# Side-chain changes in a nanobody designed against phosphoglycolate phosphatase

The target was a bacterial phosphoglycolate phosphatase.

Target sequence: MNIIFDLDGTLIDSKPRLHQLFQHLVPESKLSFSEYWELKFAGHSNETIVSDRFGFNARAVTEFRRDWMALIESPSFLERDVNFTGMHEALDELKESARLYVCTARQFVNPVHVQLEALNLLGYFDEVMVTEQRNTKEFLIAQKVSNLTSHDWVVGDTGKDVQVGMALGVNTCAVLTGFMTADALSRYSPKIILESVIEFKL

Starting nanobody, numbered sequentially along the chain: QVQLQESGGGLVQAGGSLRLSCAASGSDTGGGITTWYRQAPGKQREWVATMFLSGSLRYASSVEGRFTLSRDNAKNTVYLQMNSLKPEDTAVYYCNLLDEFGDYWGQGTQVTVSS

The predicted pose of the binder on its target:
């Protein structure tokens, strides 16, 4: 059995990192952590928030996006991510019955490996796949994970992850630890929705 | 070891001008985001102005049109030119540098604007 995990919002909590960078790039913002994430859960992109709430014109939005991409995977920002409590125990259990993989839409391979090593997560995974803004998750998983069957799983926190699993013909688990609500995720028809990877049992 | 040194504060009459400097060592200001904050006694720290990584400049509404950011790459220094100063501008001014390796602060420089 193969289980392919997303990274951000699935295996690690990236929500503090995103809010903190937003506050640096929108220094007039007084949005608390919960206020920022309420907007994100309502489906607003950072670009929409800066244009609608903070009056960024098209040039300012473009420059915001450039600075975001330059800093969001930097060492100073990646160190702001935290483990979910109980994740190591959950992965220990799953590894007894499955081969585990990561597939993430990050820009750079090496920072993902450094971060997973620092969090003591790297050793659980047979492969760590990074799209690098040039491959789809579907393509990388099909290329790197041999013998995918309908018994295999994709586990992630977004509708995109559910779509990846459906395109590969595998089971889909959505988790509520990331960037979307249960209501939003249900529109993608995942096989199951769980509060966390920690509740995922074979 | 990144160090930030603010300078250029002082006492000035209302309507006057000062230029604050934030000189960096151990990091290049051109590779990061430089922000000025200020804090008056007993008040919360407030945002003044930011030079973004892209080169964009943004100012708090209370200082827009009066304050100007610039950078001298040869001196690795970001400047805050403060014109038409008001008593309300009286505060300790702090420089912050955010780059890919850290989030750094200077010790601050006092600006006092007399009426």
């Amino acid at each position: 059995m193969n289980i392919i995990f997303d990274l951000d919002g699935t295996l690690i909590d990236s929500k503090p990192r995103l809010h903190q960078l937003f506050q640096h790039l929108v220094p007039e913002s007084k949005l608390s952590f919960s206020e920022y994430w309420e907007l994100k859960f309502a489906g607003h992109s950072n670009e929409t928030i800066v244009s609608d709430r903070f009056g960024f014109n098209a040039r300012a939005v473009t420059e915001f996006r450039r600075d975001w991409m330059a800093l969001i995977e930097s060492p100073s920002f990646l160190e702001r991510d935290v483990n979910f409590t109980g994740m190591h125990e959950a992965l220990d259990e799953l590894k007894e019955s499955a081969r585990l993989y990561v597939c993430t839409a990050r820009q750079f391979v090496n920072p993902v490996h450094v971060q997973l090593e620092a969090l003591n997560l790297l050793g659980y995974f047979d492969e760590v796949m990074v799209t690098e803004q040039r491959n789809t998750k579907e393509f990388l998983i099909a290329q790197k994970v041999s013998n995918l069957t309908s018994h295999d799983w994709v586990v992630g926190d977004t509708g995109k992850d559910v779509q990846v699993g459906m395109a590969l013909g595998v089971n889909t688990c959505a988790v509520l630890t990331g960037f979307m609500t249960a209501d939003a995720l249900s529109r993608y028809s995942p096989k199951i929705i769980l509060e966390s990877v920690i509740e995922f049992k074979l | 070891q990144v160090q930030l040194q603010e300078s250029g504060g002082g006492l000035v009459q209302a309507g006057g001008s000062l230029r604050l400097s934030c000189a960096a060592s151990g990091s290049d200001t051109g590779g990061g985001i430089t922000t000025w904050y200020r804090q008056a006694p007993g008040k919360q720290r407030e945002w003044v102005a930011t030079m973004f990584l892209s080169g964009s400049l943004r100012y708090a509404s209370s200082v827009e049109g009066r304050f100007t950011l610039s950078r001298d790459n040869a001196k690795n220094t970001v400047y805050l030119q403060m014109n038409s100063l008001k008593p309300e501008d009286t505060a300790v001014y702090y420089c912050n540098l955010l780059d890919e390796f850290g989030d750094y602060w200077g010790q601050g420089t006092q600006v006092t604007v007399s009426s």

All structures and binding effects described here were computed, and none was measured.

## 1. L98Y

With L98Y in the binder's CDR3, the modelled interface deteriorated sharply relative to the starting design. Leucine had packed against target H24 and F77. Tyrosine kept those partners and also reached target L21 and L71, but binder F52 lost its contact with target P27. The larger ring may have fitted this mostly hydrophobic site only by displacing the nanobody, so touching more of the target brought no benefit. L98 was retained.

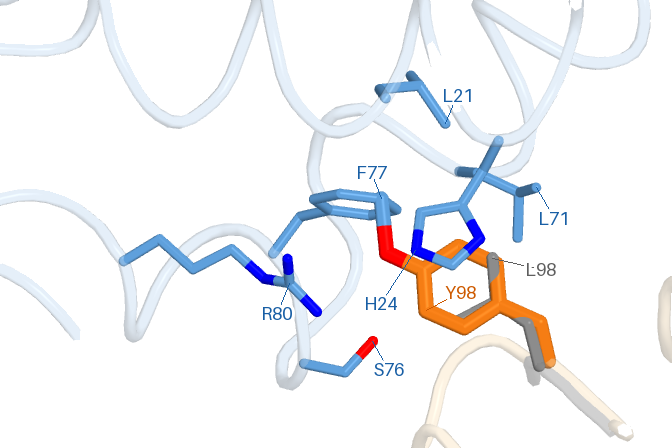
L98Y beside target L21, H24, L71, S76, F77 and R80, with the old side chain in gray, the new one in orange and target residues in blue. Here and below, any dashes link polar atoms that lie close in one sampled model; a bond that most other predictions lack is treated as absent in the text.

## 2. F101Y

The CDR3 change F101Y left predicted affinity about where it was. Phenylalanine only grazed target S76, and tyrosine did the same. The added hydroxyl found no hydrogen-bonding partner on the target, consistent with a position at the edge of the interface. The starting design remained the best design so far.

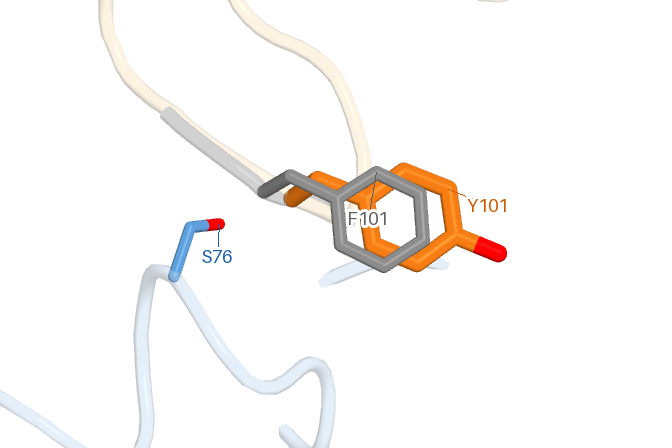
The F101Y change, shown with target S76.

## 3. L53G

Predicted affinity fell steeply with L53G in CDR2. Leucine had rested against target D67, in a helix. The glycine variant could not be placed on the target with confidence, so its contacts could not be interpreted. Glycine removes the side chain and makes the backbone more flexible, and either effect could have unsettled the loop. The change was discarded.

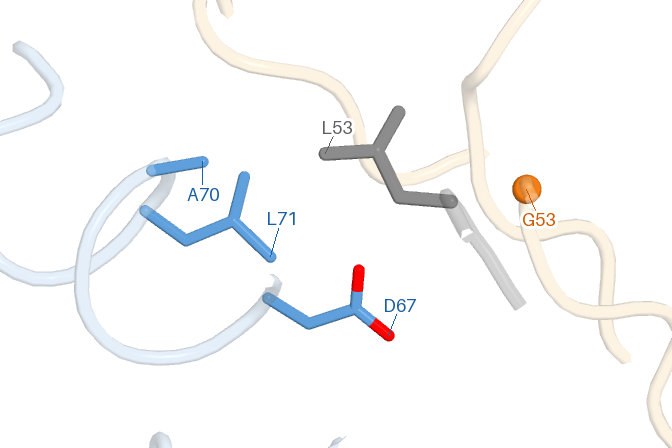
L53G with target D67, A70 and L71.

## 4. G102N

G102N, in CDR3, made the modelled interaction weaker. Both glycine and asparagine made only marginal contact with target S76, and neighbouring binder F101 gained packing against target P75. These contacts did not explain the decline. One possibility is that the loop favors a backbone shape more easily adopted by glycine. G102 stayed in place.

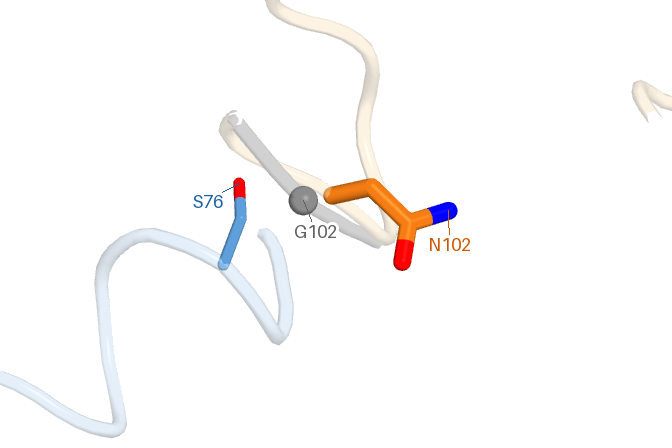
Binder change G102N and target S76.

## 5. S54D

The modelled interface deteriorated markedly when CDR2 carried S54D. Serine had lain against target E63. Aspartate packed against target R66 and formed a salt bridge with it, but also brought its negative charge close to that of E63. Elsewhere, binder F52 lost contact with target P27. A short side chain has little freedom to turn away from a like charge, and the repulsion probably outweighed the salt bridge. Serine was kept.

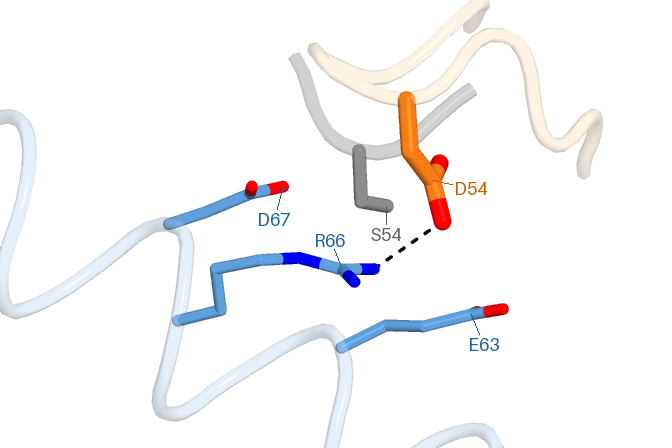
S54D with target E63, R66 and D67.

## 6. E100A

With E100A in CDR3, predicted affinity rose. The hydrogen bonds between this position and target S76, including one linking the two backbones, relied on the binder's main chain and survived the change. Binder F101 also came to pack against target P75, although the same gain had accompanied the weaker G102N variant and was unlikely to be the whole explanation.

Glutamate had formed no salt bridge, so alanine may have spared the cost of holding a flexible, unpaired charge near the interface. This variant became the best design so far and the basis for the next change.

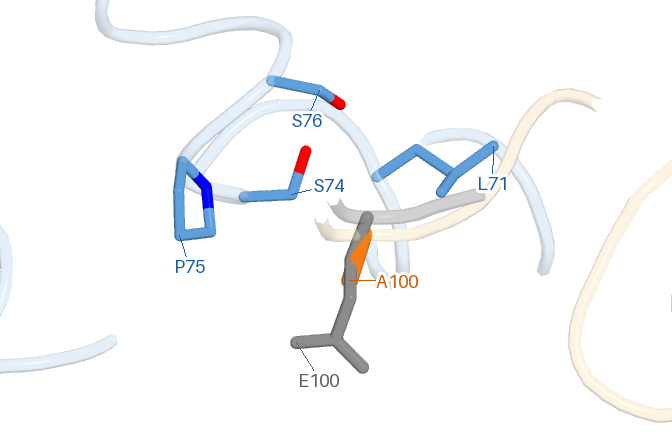
E100A beside target L71, S74, P75 and S76.

## 7. S54E

Added to the E100A design, S54E made no appreciable difference to the modelled interaction. Where serine had touched target E63, glutamate packed against target R66, with no salt bridge and no close approach of like charges.

The contrast with S54D suggested that negative charge was tolerable here if suitably placed. Glutamate's extra methylene may have let its carboxylate avoid E63, although the two variants also differed at binder position 100. The change was not carried forward.

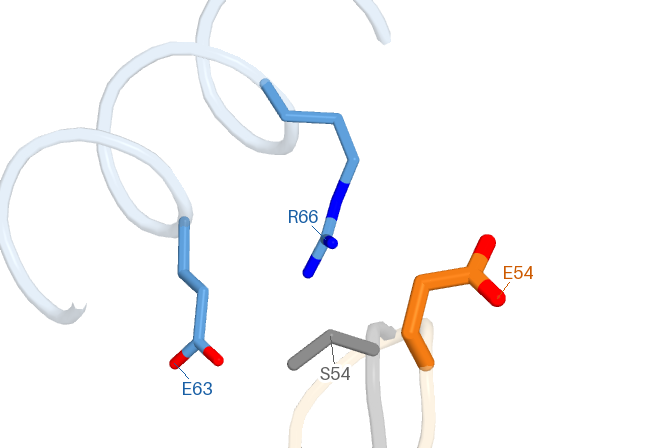
S54E with target E63 and R66.

## 8. D103Y

The modelled interaction got weaker with D103Y in CDR3. In the best design so far, aspartate formed a hydrogen bond with target H24 and a salt bridge with target R80. Tyrosine lost both and simply packed against H24. A compact carboxylate suits neighbouring histidine and arginine side chains, and contact with an aromatic ring was apparently a poor substitute. D103 was retained.

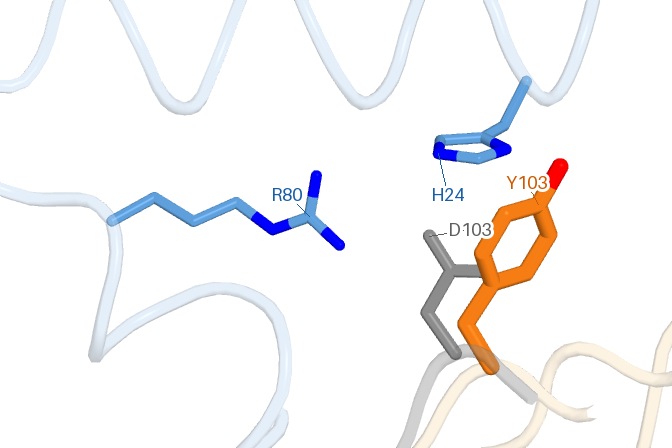
D103Y beside target H24 and R80.

## 9. R58K

R58K, a CDR2 change that preserves positive charge, left the modelled interface about as good as before. Arginine had formed a salt bridge with target E28 and packed against target F56. Lysine kept the salt bridge but not the packing, and binder S54 lost contact with target E63. Those lost contacts therefore seemed to contribute little, and either basic residue could pair with E28. The best design so far kept arginine.

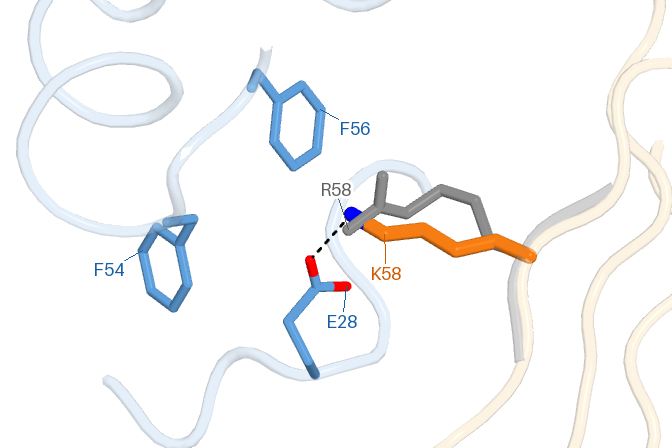
R58K with target E28, F54 and F56.

## 10. F52Y

The modelled interface improved with F52Y in CDR2. Phenylalanine had packed against target L25 and P27. Tyrosine stayed against L25 and added a hydrogen bond to its backbone. It no longer touched P27, but binder framework residue Y37 gained contact with that proline. Binder S54 lost its contact with target E63.

Backbone carbonyls near the end of a helix are often free to accept a hydrogen bond, and the new hydroxyl probably took advantage of one. The same added group had found no partner at binder position 101. F52Y joined E100A in the best design so far.

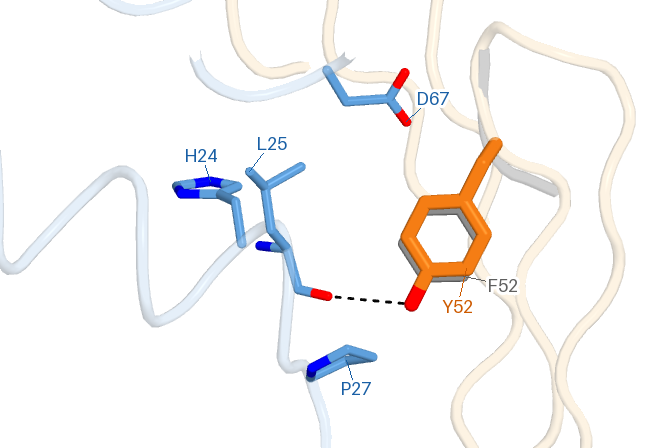
F52Y among target H24, L25, P27 and D67.

## 11. D103L

Predicted affinity fell when D103L was introduced into the design carrying F52Y and E100A. In that design, aspartate formed a hydrogen bond with target H24 but no salt bridge with target R80. Leucine, which is similar in shape but nonpolar, could only pack against H24. A hydrogen bond gained between the backbone of binder L53 and target D67 did not make up the difference. The result pointed to a need for polar pairing at position 103, and aspartate was kept.

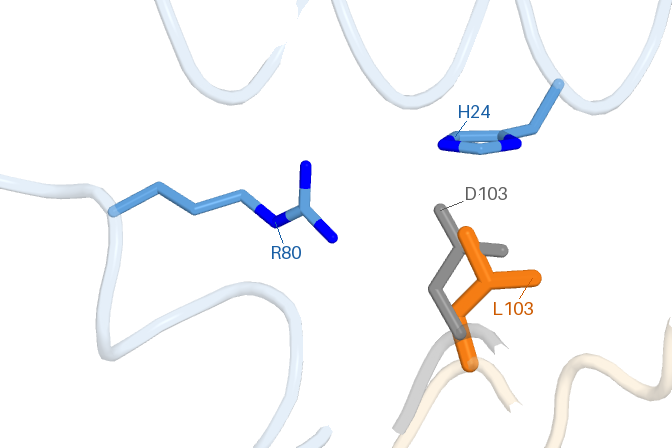
D103L with target H24 and R80.

## 12. D103Y

D103Y, this time in the presence of F52Y, again made the modelled interaction weaker than that of the best design so far. Tyrosine replaced the hydrogen bond to target H24 with packing, while the backbone of binder L53 gained a hydrogen bond to target D67.

Every replacement of D103 had removed the negative charge and the bond to H24, whereas a salt bridge to target R80 was at stake only in variant 8. The carboxylate therefore seemed valuable even without that bridge, and it was retained.

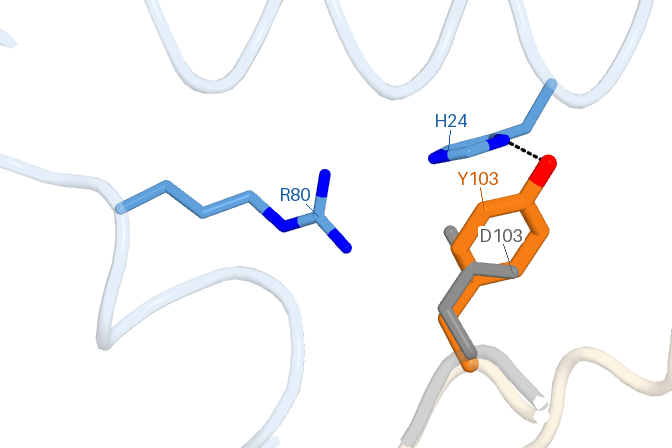
D103Y in the design carrying F52Y, shown with target H24 and R80.

## 13. F101D

Predicted affinity was essentially unchanged by F101D in CDR3. Phenylalanine had packed against target P75, whereas aspartate only brushed target S76. Exchanging an aromatic ring for a small charged group at no evident cost suggested that the P75 contact mattered little. Together with F101Y, this marked the position as tolerant. The change was not adopted.

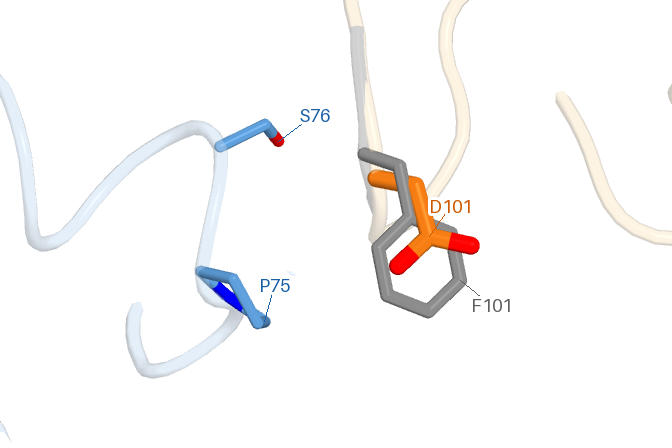
F101D beside target P75 and S76.

## 14. L53I

With L53I in CDR2, the modelled interface deteriorated. Leucine and isoleucine both packed against target D67 and L71, so the contacts offered no explanation. Isoleucine branches closer to the backbone, which may have strained the loop or fitted the target helix less closely. Along with L53G, this suggested that leucine's particular shape mattered, and L53 was kept.

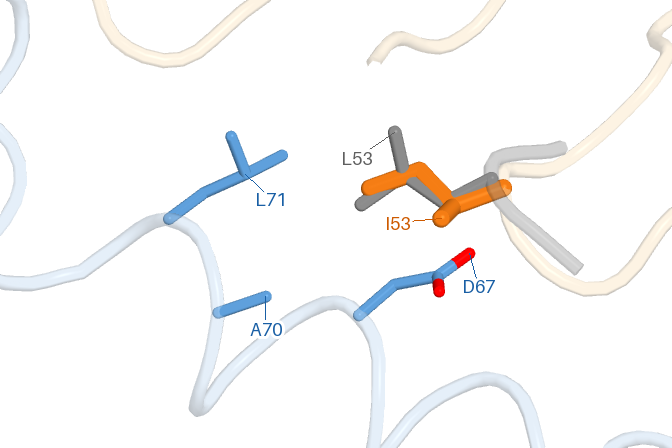
L53I with target D67, A70 and L71.

## 15. S56F

The modelled interaction got stronger with S56F in the binder's CDR2. Serine had formed a hydrogen bond with target E63. Phenylalanine gave up that bond and packed against target R59, A60 and E63. Binder I33 and Y52 also gained packing against target D67, and the backbone of binder L53 formed a hydrogen bond with it.

Although this stretch of helix is charged, alanine and the aliphatic parts of arginine and glutamate offer a nonpolar surface. Covering it with a ring was probably worth more than the serine's hydrogen bond, and closer seating around D67 may have helped. The change was kept.

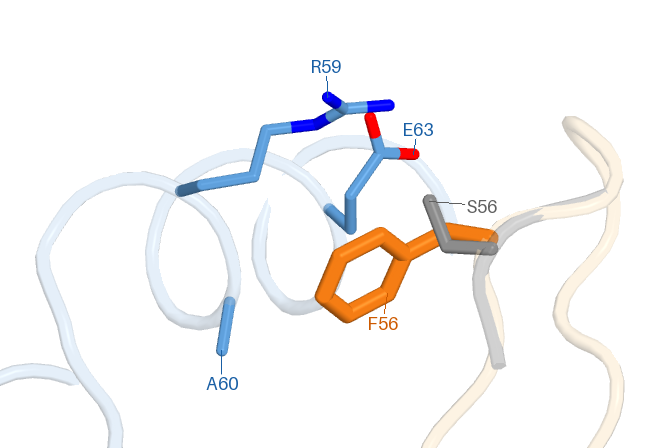
S56F against target R59, A60 and E63.

## What the predictions favor for this target

The best design overall combined F52Y, S56F and E100A. Its interface was modelled with confidence, and its predicted affinity was far higher than that of the starting nanobody.

Final sequence: QVQLQESGGGLVQAGGSLRLSCAASGSDTGGGITTWYRQAPGKQREWVATMYLSGFLRYASSVEGRFTLSRDNAKNTVYLQMNSLKPEDTAVYYCNLLDAFGDYWGQGTQVTVSS

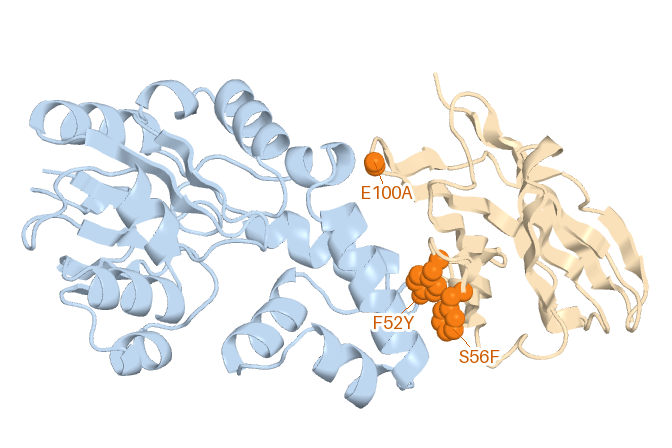
The final complex, with the target in pale blue, the binder in pale orange and the side chains that differ from the start as orange spheres.

In CDR2, the predictions favored tyrosine at 52 to bond with the backbone of target L25, leucine at 53 against target D67, and phenylalanine at 56 over target R59, A60 and E63. Serine at 54 formed a hydrogen bond with E63 in the final model, and either arginine or lysine at 58 paired with target E28. Binder I33 contacted target D67 and L71, while binder T35, Y37 and W47 packed around target P27, but these positions were never varied.

In CDR3, the predictions favored leucine at 98 against target H24, L71 and F77, and aspartate at 103 facing target H24 and R80. Binder positions 99 and 100 held target S76 through their backbones, with alanine preferred over glutamate at 100. Position 101 tolerated both aromatic and acidic side chains.

The changes to avoid, according to the models, were tyrosine at 98, glycine or isoleucine at 53, aspartate at 54, asparagine at 102, and leucine or tyrosine at 103. Overall, the predictions favored a binder that covered the target's helical surface with well-fitting nonpolar side chains and placed polar groups where they had a partner and no like charge close by.